User: The target is Cupin, from Acetobacteraceae: MTSKTTATHHTVIDRAELRVTEWRLEPAAATGHHRHDFDYLVVPLTTGVLRAVAANGTTETPLTPGKPYFRKAGVEHDVINAGAAPLAFLEIELKDRPG

The starting antibody Fv is: VH: QVQLVQSGAEVKKPGSSVKVSCKASGGILRKNPLSWVRQAPGQGLEWMGGILPLLGMINYAQKFQGRVTITADESTSTAYMELSSLRSEDTAVYYCARDDSNPDGSEAIWGQGTMVTVSS VL: DIQMTQSPSTLSASVGDRVTITCRASRDIEDSLAWYQQKPGKAPKLLIYLASRLQSGVPSRFSGSGSGTEFTLTISSLQPDDFATYYCQQDFQFLLYTFGGGTKVEIK

Predicted structure:
Amino acid sequence: MTSKTTATHHTVIDRAELRVTEWRLEPAAATGHHRHDFDYLVVPLTTGVLRAVAANGTTETPLTPGKPYFRKAGVEHDVINAGAAPLAFLEIELKDRPG
Amino acid sequence: QVQLVQSGAEVKKPGSSVKVSCKASGGILRKNPLSWVRQAPGQGLEWMGGILPLLGMINYAQKFQGRVTITADESTSTAYMELSSLRSEDTAVYYCARDDSNPDGSEAIWGQGTMVTVSS
Amino acid sequence: DIQMTQSPSTLSASVGDRVTITCRASRDIEDSLAWYQQKPGKAPKLLIYLASRLQSGVPSRFSGSGSGTEFTLTISSLQPDDFATYYCQQDFQFLLYTFGGGTKVEIK
């Protein structure tokens, strides 16, 4: 049986308008397959490389502290630390988009 | 249903400024990123800048840095874009646009556009 | 800023043709790419988001593909309503989006 190192996380802020989660990944650690229900920001805390594995392909995103990126609701992927060093980032989910 | 309603057309002289408004009708301007996009006659779409009022975050395309100011008034659900030191090349239709994403899909909501003409 | 290079700039086609438009990003943007259709005098209309997801109400002859840096919009059988200008847009970089230069699809 082969086990995969799992990313760790904890909720920093959880309000009606947004949720902030801190993620930490050792080399090769993964979040596990998931689908995002909200638009979200990724705010890197460390330099590193994330590999996103999705049905439509695999991509790698370099992380640079202070340079956030944005993803729309509906993203479905598994995310892996593709680098040799531990990495960390904040995930800021933007809840409840008014109609 | 959310709609974005923009202020009316303007004619400006070179060297002046213009401030275009974008009101979110039937919705809240706080939680959704809002962008300003322009299009000169016969030309392509050009992203100018955007704002996310919830986080107090604002950013501008490098080309417009220093000339554009984007603000929002959450109490009136209105965003503003001000472009200063106008030139004839700034003659364009100016749009505001907002994403309305959810797990089942995405919608892009665009204002009707505001024509700004810069001429002597 | 992330540069989006769109080709071709102009394309002449007939009703029934298969039309392919490409867009290249200056860096990996995962699947954070949208395709818009614009007709003269109107605001752009969203066709595709997340590179390949069809917006509700958009005909199934439209499809998108790609991830990373290379993306394609395909119209499987061009209809009269499809003569328009098409733009790709990256929305990966937070509050710093960019459009491709556009592709005008004209009747041959």
């Amino acid at each position: 049986m082969t086990s995969k190192t799992t990313a760790t996380h904890h909720t920093v802020i959880d309000r009606a308008e947004l949720r902030v989660t801190e993620w930490r990944l050792e080399p090769a650690a993964a979040t596990g397959h998931h689908r995002h229900d909200f638009d979200y920001l990724v705010v890197p805390l460390t330099t590193g490389v994330l590999r996103a594995v999705a049905a439509n392909g695999t991509t790698e995103t370099p992380l640079t502290p202070g340079k956030p990126y944005f993803r729309k609701a509906g993203v479905e992927h598994d995310v892996i630390n593709a680098g040799a060093a531990p990495l960390a980032f904040l995930e800021i989910e933007l809840k409840d988009r008014p109609g | 249903q959310v709609q974005l309603v923009q202020s009316g057309a303007e004619v400006k002289k070179p060297g002046s400024s213009v401030k275009v408004s974008c009101k979110a009708s039937g919705g809240i301007l706080r939680k959704n990123p809002l962008s300003w996009v322009r299009q000169a006659p016969g030309q392509g779409l050009e992203w100018m800048g955007g704002i996310l009022p919830l986080l107090g975050m604002i950013n501008y395309a490098q080309k417009f840095q220093g000339r554009v100011t984007i603000t929002a008034d959450e109490s009136t659900s209105t965003a503003y874009m001000e472009l200063s030191s106008l030139r004839s090349e700034d003659t364009a239709v100016y749009y505001c646009a907002r994403d309305d994403s959810n797990p089942d899909g995405s919608e892009a909501i665009w204002g009707q556009g505001t024509m700004v003409t810069v001429s002597s | 800023d992330i540069q989006m290079t769109q080709s071709p700039s102009t394309l002449s086609a007939s009703v029934g043709d298969r039309v392919t438009i490409t867009c290249r990003a200056s860096r990996d943007i995962e699947d954070s790419l949208a395709w818009y259709q614009q007709k003269p005098g109107k605001a752009p209309k969203l066709l595709i988001y997340l590179a390949s997801r069809l917006q509700s109400g958009v005909p199934s002859r439209f499809s998108g593909s790609g991830s990373g840096t290379e993306f394609t919009l395909t119209i499987s059988s061009l209809q009269p309503d499809d003569f328009a200008t098409y733009y790709c847009q990256q929305d990966f970089q937070f509050l710093l989006y960019t459009f491709g230069g556009g592709t005008k699809v004209e009747i041959k």

All structures and effects here are computed predictions, not experimental measurements.

The first trial is VH D100Q in CDR-H3, numbering each chain sequentially. The starting design has no reliable pose, so its contacts are unknown. True or false: this substitution changes predicted binding very little.

Advisor: False; predicted binding deteriorates. Glutamine removes a charge and lengthens the side chain, but the pose remains too uncertain to explain the loss.

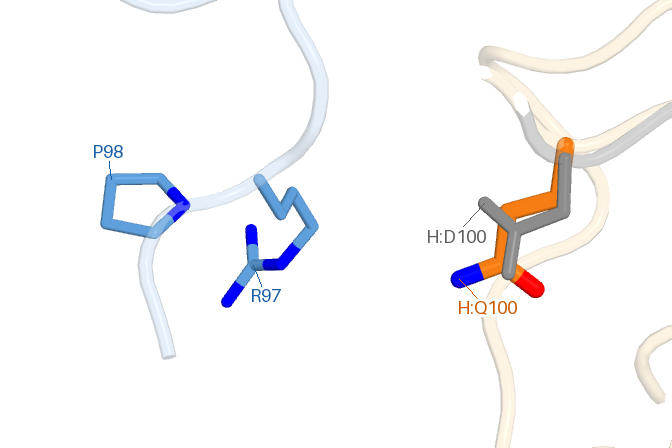
VH D100Q, with the old side chain gray, the new one orange, and target Arg97 and Pro98 blue. Throughout, dashed lines are the polar contacts of just the one model drawn; the description keeps to bonds found in a majority of the models.

User: What does VL S32Y, in CDR-L1, do to the strength of the complex?

Advisor: It weakens the modelled complex. A bulky ring may not fit where serine does, though no dependable pose confirms that.

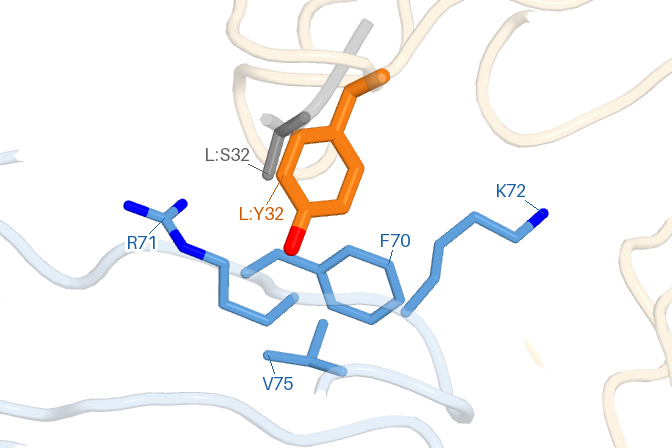
VL S32Y with target Phe70, Arg71, Lys72 and Val75.

User: Is the neighbouring VL D31Q variant predicted to bind less or more avidly than the running best?

Advisor: Less avidly. The acid becomes a longer, neutral amide, whose partners cannot be assigned.

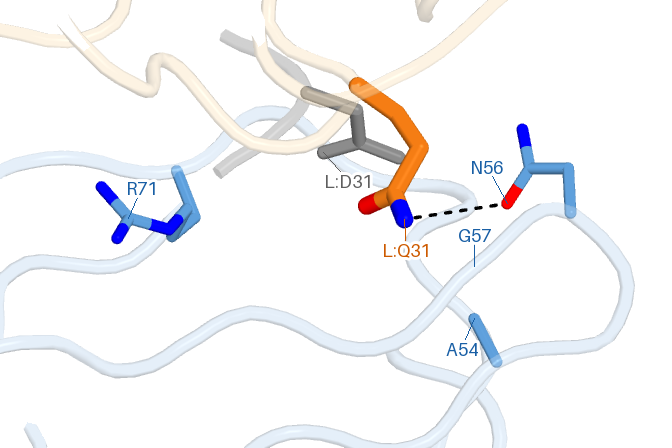
VL D31Q with target Ala54, Asn56, Gly57 and Arg71.

User: True or false: compared with the running best, VH S101G, in CDR-H3, changes predicted binding very little.

Advisor: False; predicted binding deteriorates. Glycine drops a hydroxyl and may loosen the loop, but the pose is unresolved.

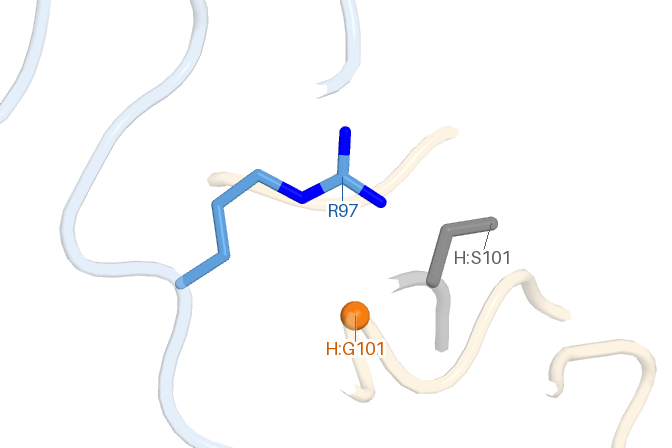
VH S101G with target Arg97, the old binder laid onto the new pose.

User: What does VL D31A, back in CDR-L1, do to the strength of the complex?

Advisor: It weakens the modelled complex, again without a settled pose. Both longer and shorter neutral replacements lose at this position, suggesting that the carboxylate matters.

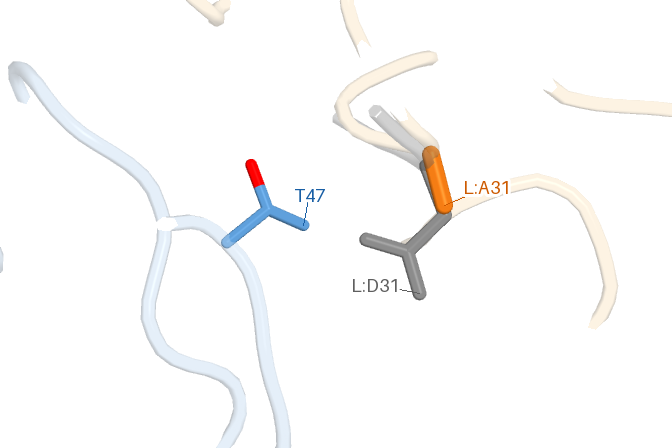
VL D31A with target Thr47, the old binder laid onto the new pose.

User: Is VH D99N, in CDR-H3, expected to bind less or more avidly?

Advisor: Less avidly. Asparagine keeps the shape without the charge, so charge may count here, although the pose stays uncertain.

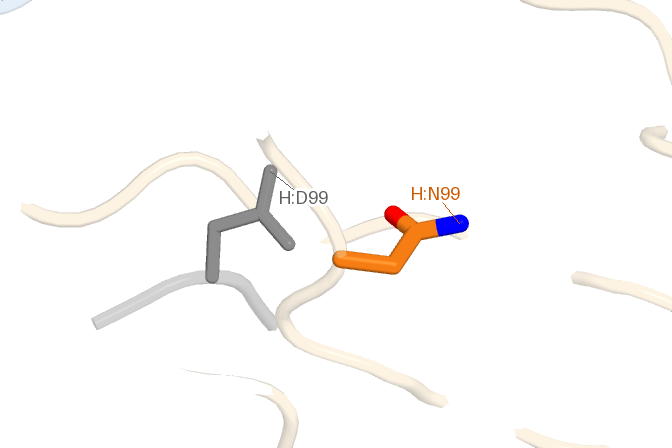
VH D99N, the old binder laid onto the new pose, with no target residue near enough to draw.

User: True or false: VL L50N, in CDR-L2, changes predicted binding very little.

Advisor: False; it deteriorates. Lost hydrophobic surface is a possible cause, with no trustworthy pose to check. The starting design remains the running best.

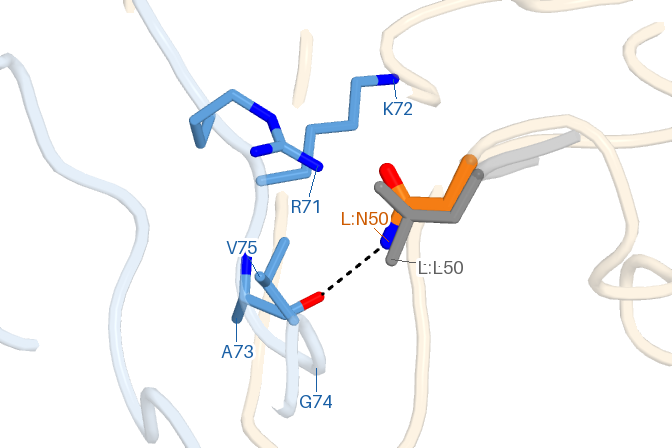
VL L50N with target Arg71 through Val75.

User: What does VH L29R + VL E30A, in CDR-H1 and CDR-L1, do to the strength of the complex?

Advisor: It greatly strengthens the predicted complex, and the pair is carried forward. There is now a credible pose: VH Arg29 has no consistent target contact, and VL Ala30 only grazes target Thr59 and Arg71. These contacts do not explain the gain, and this trial cannot credit either substitution separately.

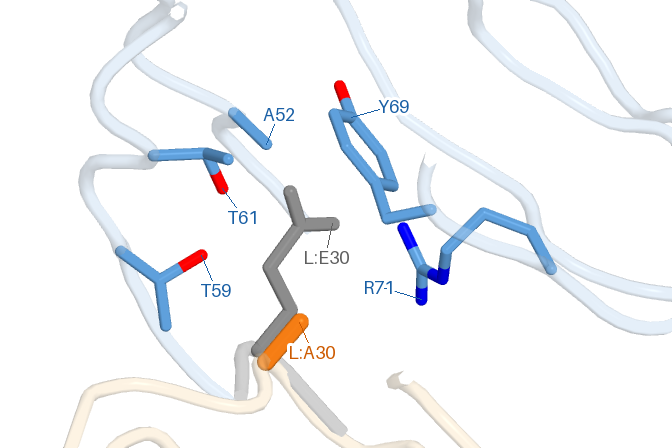
VL E30A with target Thr59, Thr61, Tyr69 and Arg71.

User: VL Ser52, in CDR-L2, makes no lasting target contact. Is VL S52D predicted to bind less or more avidly than the running best?

Advisor: More avidly, so it is kept. VL Asp52 hydrogen-bonds to target Asn56, and VL Asp31 gains a hydrogen bond to the same residue. Carboxylates are good acceptors for an asparagine amide, which probably helps secure this target loop.

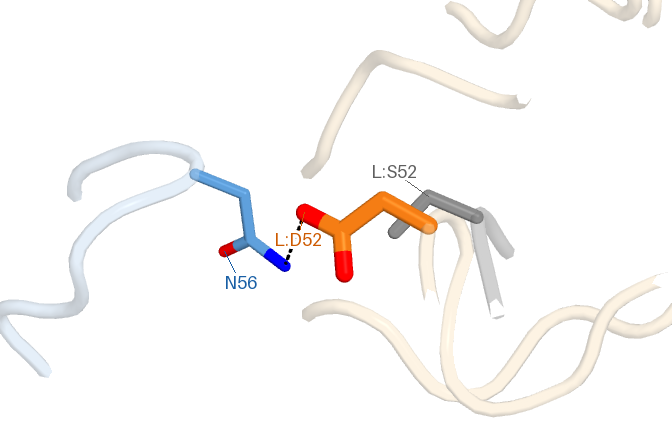
VL S52D with target Asn56.

User: VL Ala30 lightly brushes target Thr59 and Arg71. True or false: restoring glutamate with VL A30E changes predicted binding very little.

Advisor: False; it deteriorates, and alanine stays. Glutamate hydrogen-bonds to target Thr61 and lies against target Arg71, forming a salt bridge. Those contacts look favorable and leave the loss unexplained. Perhaps confining and desolvating a long, charged side chain costs more than they return.

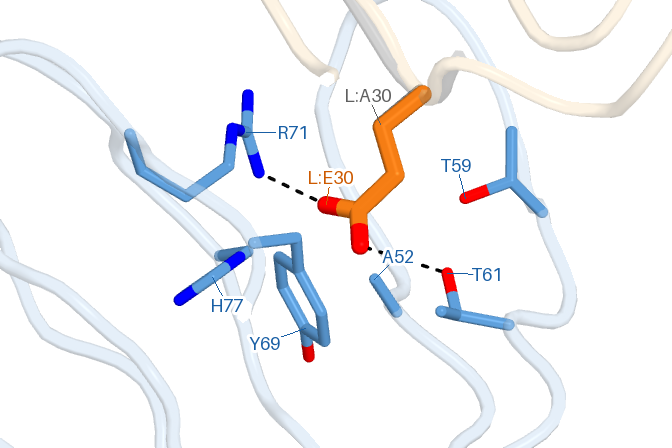
VL A30E with target Thr59, Thr61, Tyr69 and Arg71.

User: VH Leu55, in CDR-H2, just reaches target Leu18, Leu41 and Leu94. What does VH L55N do to the strength of the complex?

Advisor: It weakens the modelled complex severely, and the pose is no longer reliable. A polar amide probably suits this leucine patch poorly, however light the original contact looks.

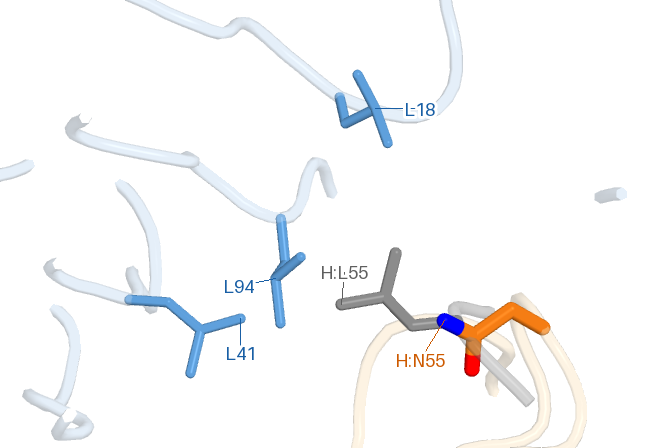
VH L55N with target Leu18, Leu41 and Leu94.

User: VL Phe94, in CDR-L3, rests against target Leu41 and Phe70. Is VL F94T expected to bind less or more avidly?

Advisor: About equally, so the running best keeps phenylalanine. Threonine retains the contact with target Leu41 but loses Phe70, while VH Leu55 settles against target Leu94, possibly compensating.

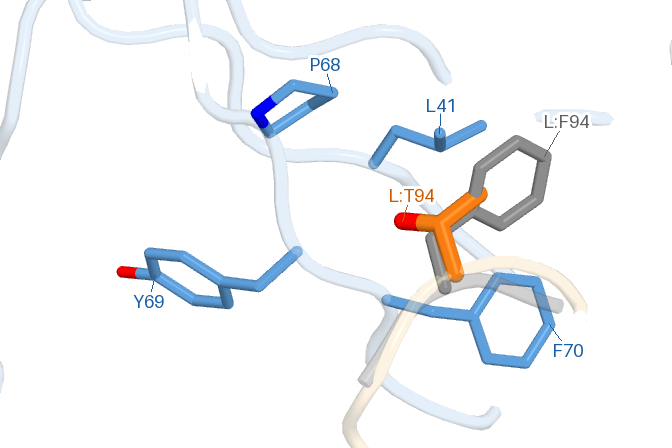
VL F94T with target Leu41, Pro68, Tyr69 and Phe70.

User: VH Pro103, in CDR-H3, touches target Asp37 and hydrogen-bonds through its backbone to target Arg35. True or false: VH P103D changes predicted binding very little.

Advisor: False; it deteriorates. Aspartate still touches target Asp37, but the backbone bond disappears, as does the packing of VH Pro33 against target Phe70. A new hydrogen bond from VH Ser106 to target Lys72 apparently cannot compensate. Losing proline's rigidity and bringing two acids together may both hurt.

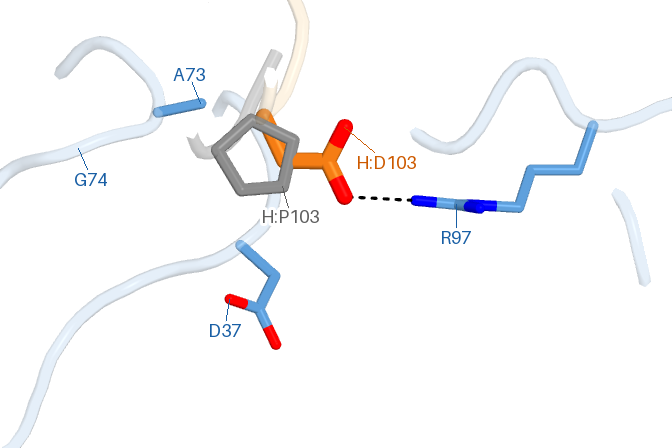
VH P103D with target Asp37, Ala73, Gly74 and Arg97.

User: In the running best, VH Pro33 of CDR-H1 sits against target Phe70. What does VH P33I do to the strength of the complex?

Advisor: It strengthens the predicted complex and is carried forward. Isoleucine meets the same partner, so the contacts alone give no reason, but its larger, branched side chain may cover the ring better.

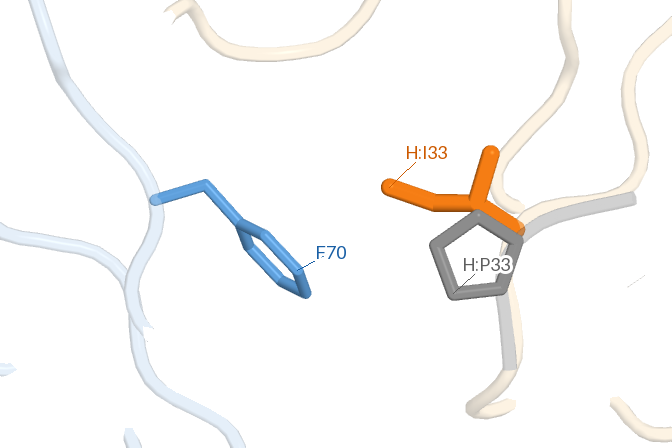
VH P33I with target Phe70.

User: VH Arg29 has no persistent target partner. Is the VH R29L reversion predicted to bind less or more avidly?

Advisor: Less avidly, so arginine stays. Leucine also finds no regular partner, and VH Asp99 loses its packing against target Lys72. Arginine may act indirectly, through loop shape or overall charge.

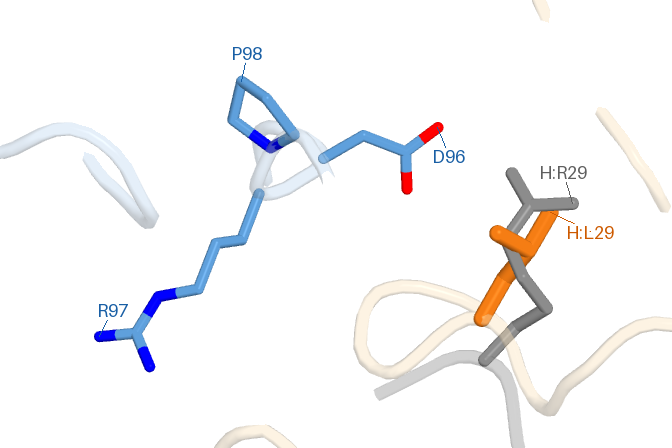
VH R29L with target Asp96, Arg97 and Pro98.

User: Which design is best overall, and what does this target want from a binder?

Advisor: The best carries VH L29R + VH P33I + VL E30A + VL S52D and is predicted to bind far better than the start: VH: QVQLVQSGAEVKKPGSSVKVSCKASGGIRRKNILSWVRQAPGQGLEWMGGILPLLGMINYAQKFQGRVTITADESTSTAYMELSSLRSEDTAVYYCARDDSNPDGSEAIWGQGTMVTVSS VL: DIQMTQSPSTLSASVGDRVTITCRASRDIADSLAWYQQKPGKAPKLLIYLADRLQSGVPSRFSGSGSGTEFTLTISSLQPDDFATYYCQQDFQFLLYTFGGGTKVEIK

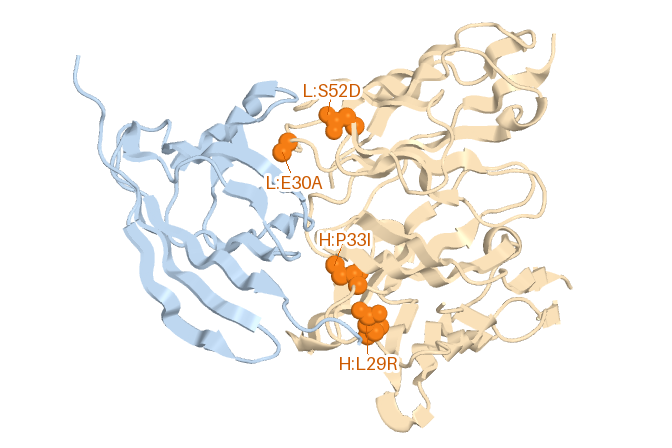
The whole final complex, target pale blue and binder pale orange, with side chains that differ from the start as orange spheres.

The predictions favor hydrophobic side chains over the target's nonpolar strand residues. VH Ile33 meets target Phe70, while VH Leu52, Leu54 and Leu55 face the patch around target Leu18 and Leu94. VL Phe92 lies against target Thr61, Tyr69 and Arg71 and pairs its backbone with that of target Phe70. VL Leu50 covers target Gly74 and Val75. VL Phe94 contacts target Leu41 and Pro68 through Phe70, though threonine is tolerated there.

They also favor well-placed acids. VH Asp99 and VL Asp91 form salt bridges with target Lys72, VL Asp31 forms one with target Arg71, and VL Asp31 and Asp52 hydrogen-bond to target Asn56. Small hydroxyl side chains suit VH Ser101 and VL Ser32, which bond to target Asp39 and Arg71 respectively. VH Arg30 pairs with target Glu17, and VH Pro103 presents its backbone to target Arg35.

The models prefer arginine at VH 29 and alanine at VL 30 despite little direct contact. They argue against neutralizing VH Asp99, VH Asp100 or VL Asp31, putting asparagine in place of VH Leu55 or VL Leu50, swapping the two serines for glycine at VH 101 or tyrosine at VL 32, and placing an acid at VH 103 or VL 30.